User: The target is a type II toxin-antitoxin system PemK/MazF family toxin from Alphaproteobacteria.

Target sequence: MVKRGTIVLMVASRAYNKVRPAVVIQSDASTDHFDSLTLCLVTSEPSEGSALRVPIEPTTRNGLKRKSWVQTEKIVTIPQLETRRVIGEVEPNQMREIDIALATHLNLYALAPSQE

Starting binder: QKKYNKFELLDLGFLAYITFNPGDPEESYNHMKKIGKENAKGFDKNSDAYKIYEEFKKSKGDPKKAIEEMKEKLKALAKDNPELEKLFEEQ

Reply: All structures and outcomes here are computed, not measured by experiment.

User: If we swap in L to M at position 10, G to F at 42 and E to H at 83, does the binder hold on differently?

Reply: Yes, its predicted hold is far weaker, with no reliable pose. Originally, binder L10 nestles against target L9, M10, V11 and R85, while G42 and E83 hydrogen-bond to target R85 and N17. Any substitution could be responsible. The starting binder remains the template, our best design so far.

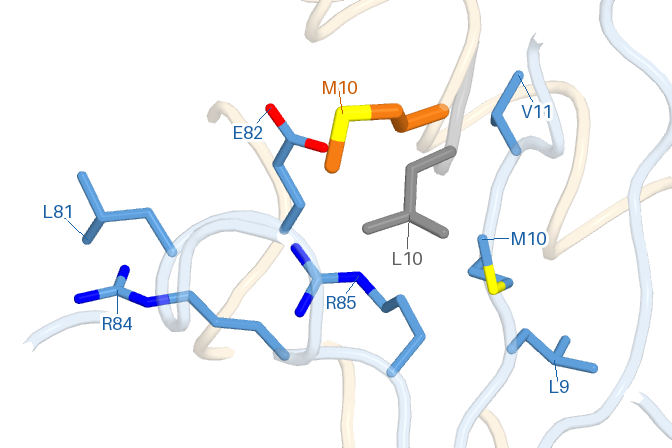
L to M at 10 on the template's pose near target L9, M10 and V11, with old side chains gray, new orange and target blue. Here and below, any dashes link polar atoms that lie close in one sampled model; some don't hold up in repeat predictions, and the text doesn't count them.

User: Does L to K at position 10, with N to D at 21 and I to V at 35, bind more firmly than the template?

Reply: No, far less firmly in the prediction, and no convincing pose emerges. Binder N21 and I35 originally touch target K65 and I87, but burying a charge in L10's largely hydrophobic site is the likeliest problem.

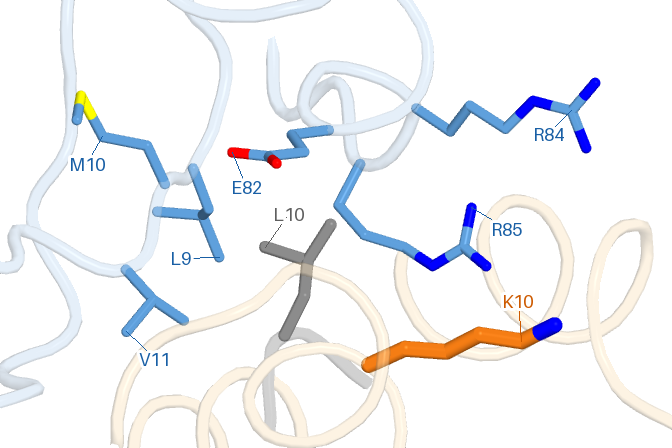
L to K at 10 on the template's pose, near target L9, M10 and V11.

User: Would N to D at position 21 with G to E at 42 make a stronger or weaker candidate?

Reply: Neither; it is predicted to be equivalent, so the template stays. Binder D21 adds a salt bridge to target K65, while E42 trades a backbone hydrogen bond to target R85 for contact with R84. These changes may offset each other.

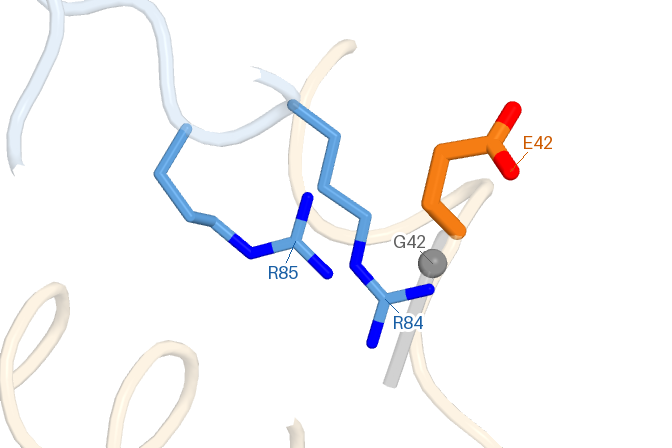
G to E at 42, beside target R84 and R85.

User: Would the mutant with D to Q at position 11 lose grip?

Reply: Yes, its modelled grip loosens drastically, leaving no dependable pose. Binder D11, on the first helix, forms a salt bridge with target R85 that the longer, neutral glutamine cannot reproduce.

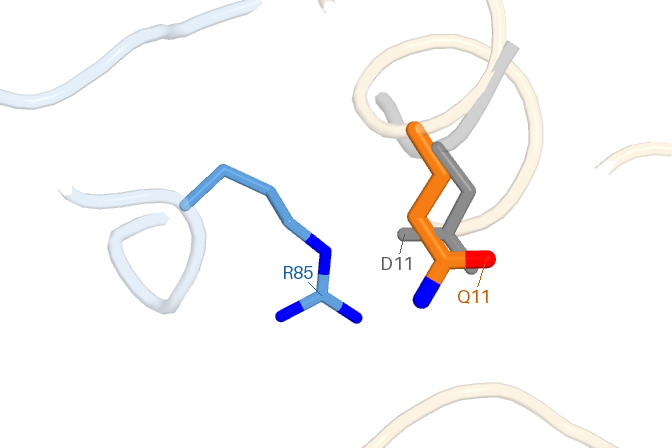
D to Q at 11 on the template's pose, beside target R85.

User: Would S to T at position 28 change the binding?

Reply: Yes, it is predicted to bind more weakly. Neither residue, on the second helix, keeps contact with the target. Binder N39 loses its backbone hydrogen bond to target R85, but the contacts don't explain why.

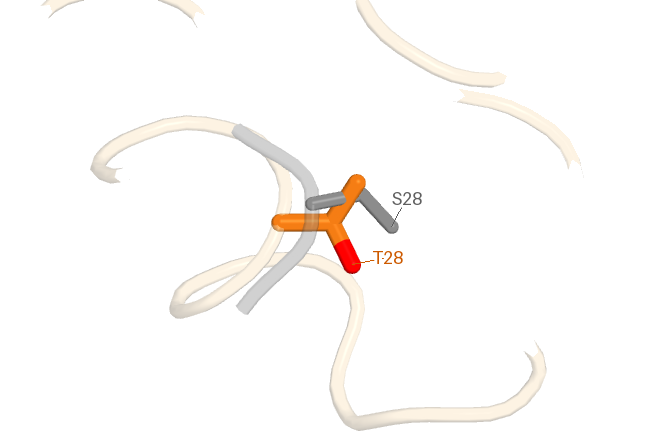
S to T at 28, with the template on the mutant's pose and no target residue nearby.

User: What would you expect from Y to D at position 17 with H to E at 31?

Reply: Expect much weaker binding, with no trustworthy pose. In the template, binder Y17 lies against target L9, P21, K65 and I87, and H31 against target G63. Replacing rings with acids probably sacrifices that packing, though their effects can't be separated.

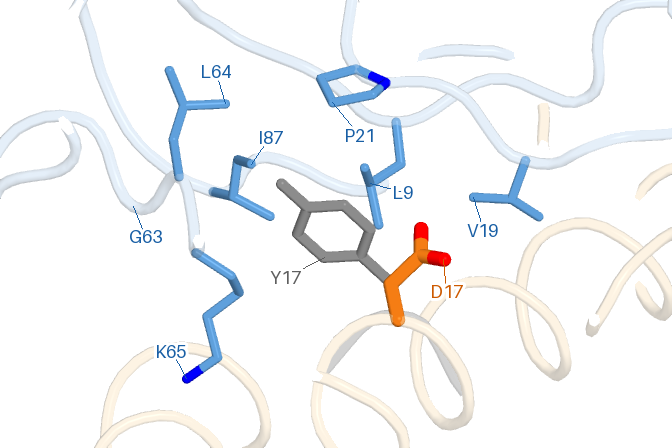
Y to D at 17 on the template's pose, near target L9, P21, K65 and I87.

User: With D to N at position 11, does the binder hold on differently?

Reply: Yes, the predicted hold is far weaker, without a credible pose. Asparagine keeps roughly aspartate's shape, so this result and the glutamine one suggest that target R85 needs the negative charge.

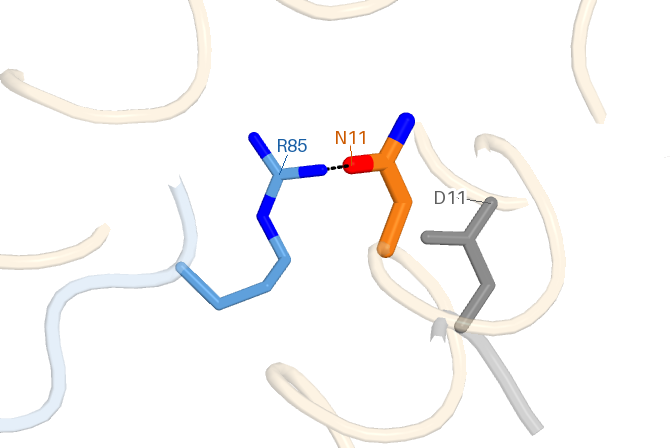
D to N at 11, beside target R85.

User: Does I to Y at position 18 with I to E at 35 leave the target more firmly bound?

Reply: Yes, more firmly as modelled, and this becomes the template. Binder I18 only grazes target K65, whereas Y18 reaches target I87 and hydrogen-bonds to G63's backbone. Binder E35 keeps the contact with I87, and E89 gains a salt bridge to target K18. Tyrosine's reach plausibly helps, but neither substitution is tried alone.

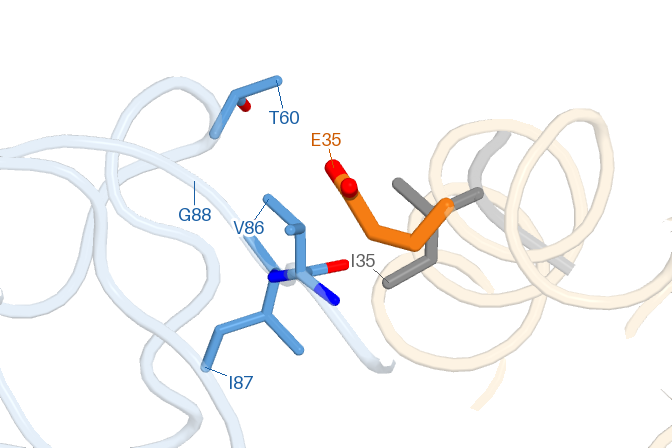
I to E at 35, near target T60, V86 and I87.

User: Would G to A at position 13 be a stronger or weaker candidate?

Reply: Weaker, the prediction suggests. Binder G13 just brushes target V19, while alanine presses against it, and binder E89's salt bridge disappears. Even a methyl group may crowd this spot on the first helix.

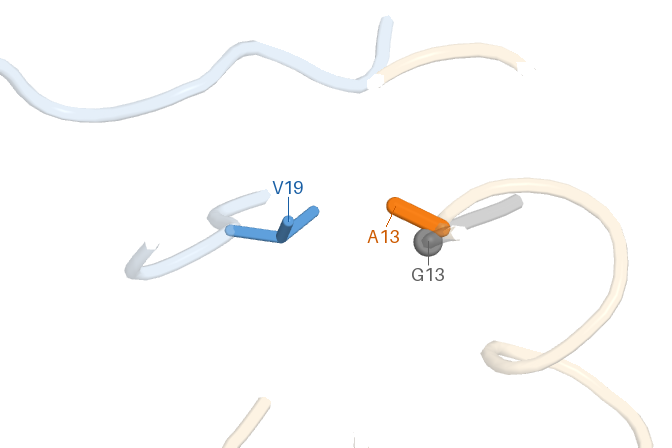
G to A at 13, beside target V19.

User: Would K to D at position 6 cost the binder its grip?

Reply: Yes, the computed grip loosens greatly. Binder K6 packs and pairs with target E82, which an aspartate would tend to repel. D6 pairs with target R14 instead, apparently a poor trade, and binder E89's bridge is lost too.

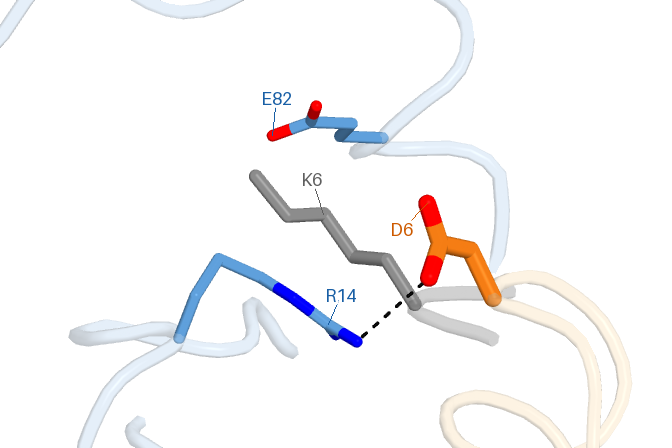
K to D at 6, with target R14 and E82.

User: Would F to Y at position 43 with E to D at 83 bind differently from the template?

Reply: Yes, more weakly in the prediction. Either ring at this binder loop position rests on target R85, but the shorter D83 loses E83's hydrogen bond to target N17. Either substitution could contribute.

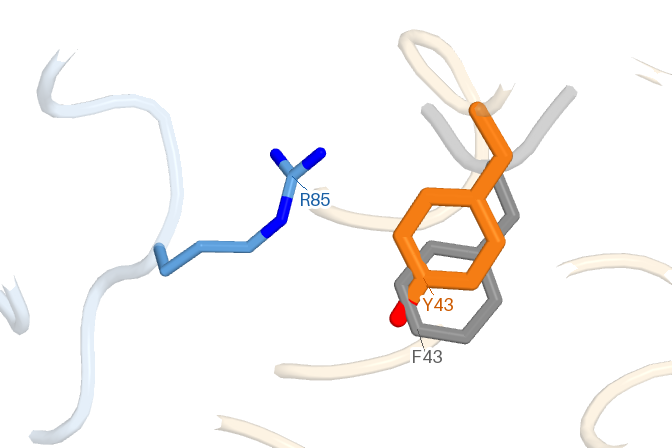
F to Y at 43, beside target R85.

User: What would you expect from K to H at position 34?

Reply: Expect stronger binding, so this becomes the template. Histidine gives up binder K34's contact with target T60. Binder K41 gains a backbone hydrogen bond to target R85, while E35 leaves target I87 and E89 loses its bridge. The contacts don't readily explain the gain, but that bridge seems dispensable.

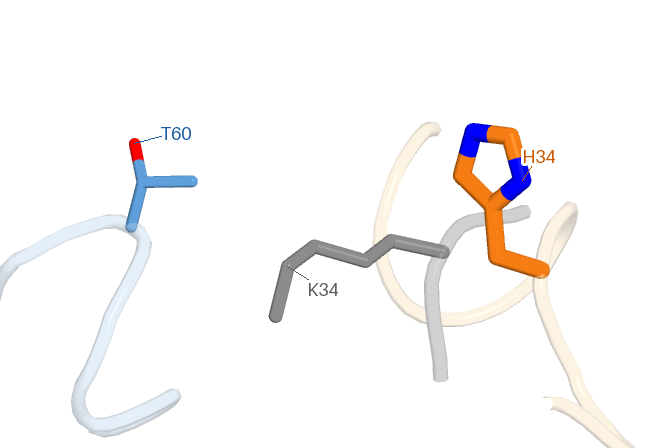
K to H at 34, near target T60.

User: With N to L at position 39, A to L at 40 and E to I at 90, does the hold change?

Reply: Yes, it is predicted to weaken sharply. Binder N39 touches target V86 and A40 skims R84 and R85, but neither leucine keeps contact, and position 90 has none before or after. Despite some new contacts, backbone hydrogen bonds to target K65 and R85 vanish. The leucines may fit this polar edge poorly.

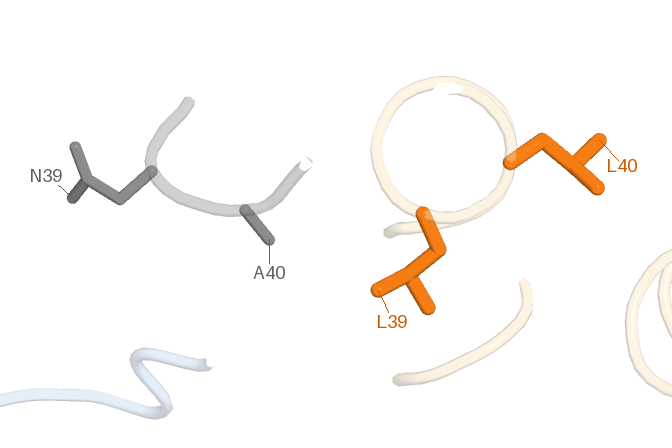
N to L at 39 and A to L at 40, with the template on the mutant's pose and no target residue nearby.

User: Does G to S at position 42, with E to T at 83 and E to Q at 90, bind more firmly?

Reply: Yes, more firmly by the prediction, making this the template. Binder S42 hydrogen-bonds to target R85, replacing glycine's backbone bond to R84. Binder T83 gives up the bond to target N17, while Q90 newly meets target K18. Binder N21 and N39 gain backbone bonds to target R66 and R85, as K41 loses its own. No single substitution can take the credit.

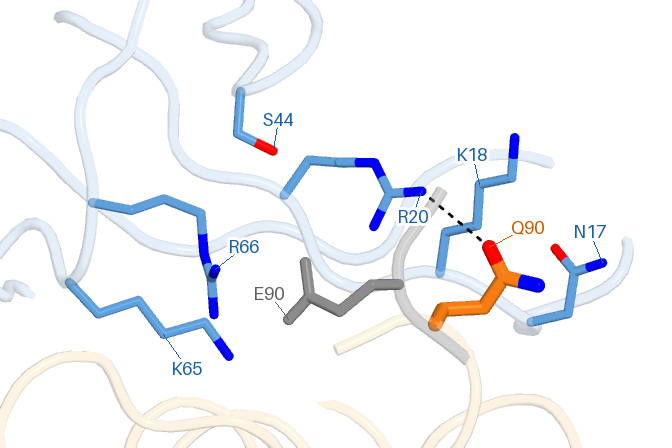
E to Q at 90, near target N17, K18 and R66.

User: Would L to Y at position 9, D to N at 11 and K to R at 86 make a stronger or weaker candidate?

Reply: Far weaker, as modelled, with no reliable pose. In the template, binder L9 touches target Y16, K86 grazes target N17, and D11 pairs with both target R84 and R85. Neutralizing D11 could suffice, given its earlier effect alone.

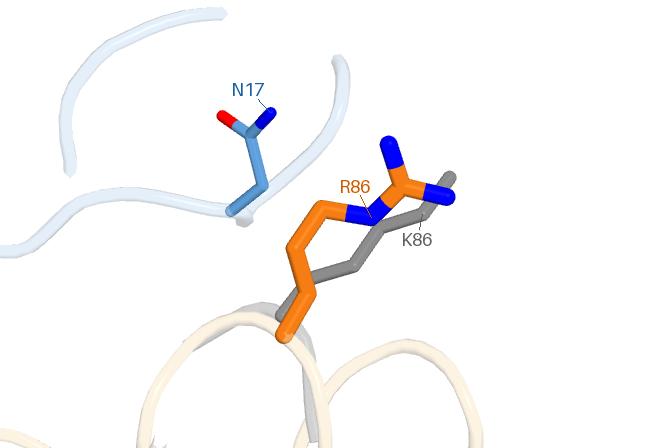
K to R at 86 on the template's pose, near target N17.

User: Would G to D at position 23 with F to Y at 43 lose grip?

Reply: Yes, the predicted grip is much looser. Binder G23's faint contact with target K65 disappears, as does the ring's packing on target R85. Both mutants carrying Y43 fare worse, though it never appears alone.

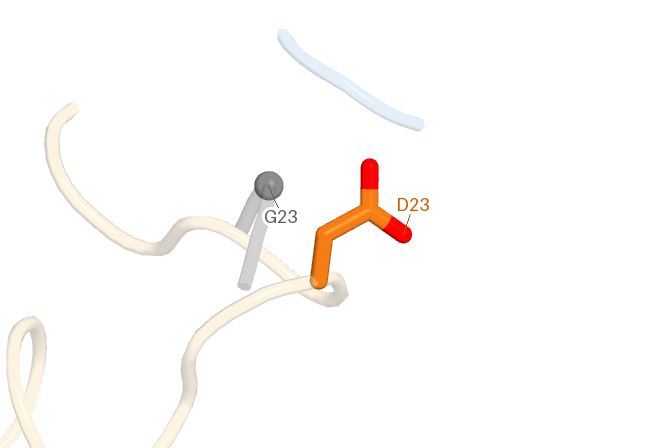
G to D at 23, with the template on the mutant's pose and no target residue nearby.

User: Would K to Q at position 6 with S to N at 42 change the binding?

Reply: Yes, it is computed to be far weaker. Binder Q6 loses lysine's salt bridge to target E82 and its packing on V11 and Y16, while N42 loses serine's hydrogen bond to target R85. Both losses probably matter.

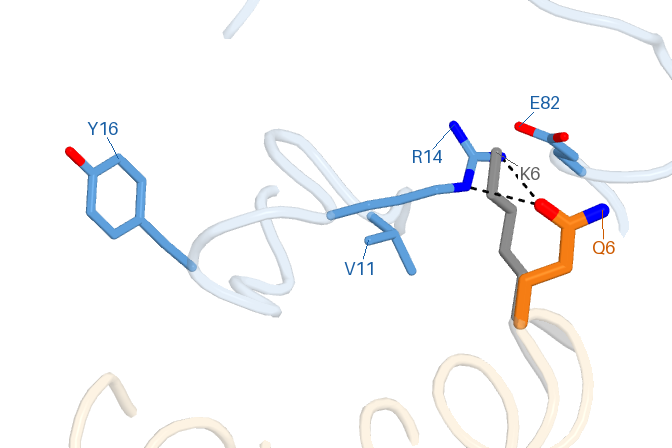
K to Q at 6, near target V11, Y16 and E82.

User: What would you expect from L to K at position 10 with F to L at 14?

Reply: Expect much weaker binding, with no convincing pose. Binder L10 and F14 together cover target L9, M10, V11, R85 and I87. Charging one and shrinking the other likely undermines this hydrophobic core.

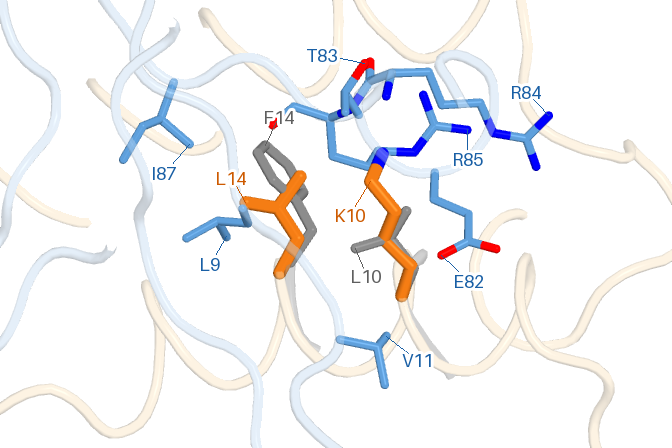
L to K at 10 and F to L at 14 on the template's pose, near target L9, V11, R85 and I87.

User: Which design comes out best, and what does this target want?

Reply: The best carries Y18, H34, E35, S42, T83 and Q90, and is predicted to bind far better than the starting binder.

Final sequence: QKKYNKFELLDLGFLAYYTFNPGDPEESYNHMKHEGKENAKSFDKNSDAYKIYEEFKKSKGDPKKAIEEMKEKLKALAKDNPTLEKLFEQQ

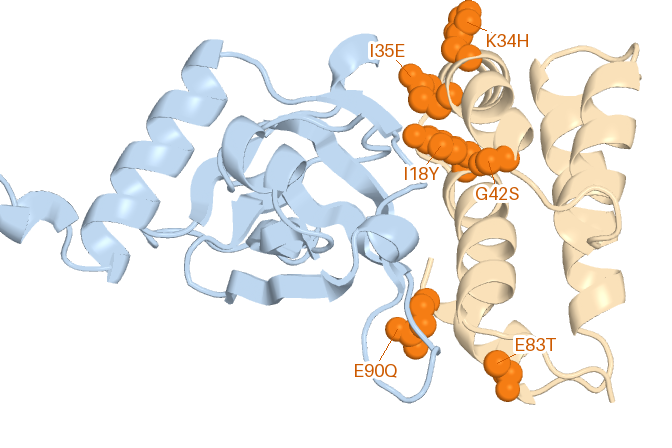
The final complex, with the target pale blue, the binder pale orange and changed side chains as orange spheres.

The predictions favor a first helix with hydrophobic L10, F14 and Y17 over the target's L9, V11, P21 and I87 patch, flanked by a positive residue at binder position 6 for target E82 and an aspartate at 11 for target R84 and R85. With evidence only from combined substitutions, they also favor binder Y18 reaching target G63, and polar N39, small S42 and aromatic F43 around target R85.

They disfavor neutralizing binder D11, reversing K6's charge, enlarging G13 and placing threonine at 28, and probably also putting charges into the hydrophobic core.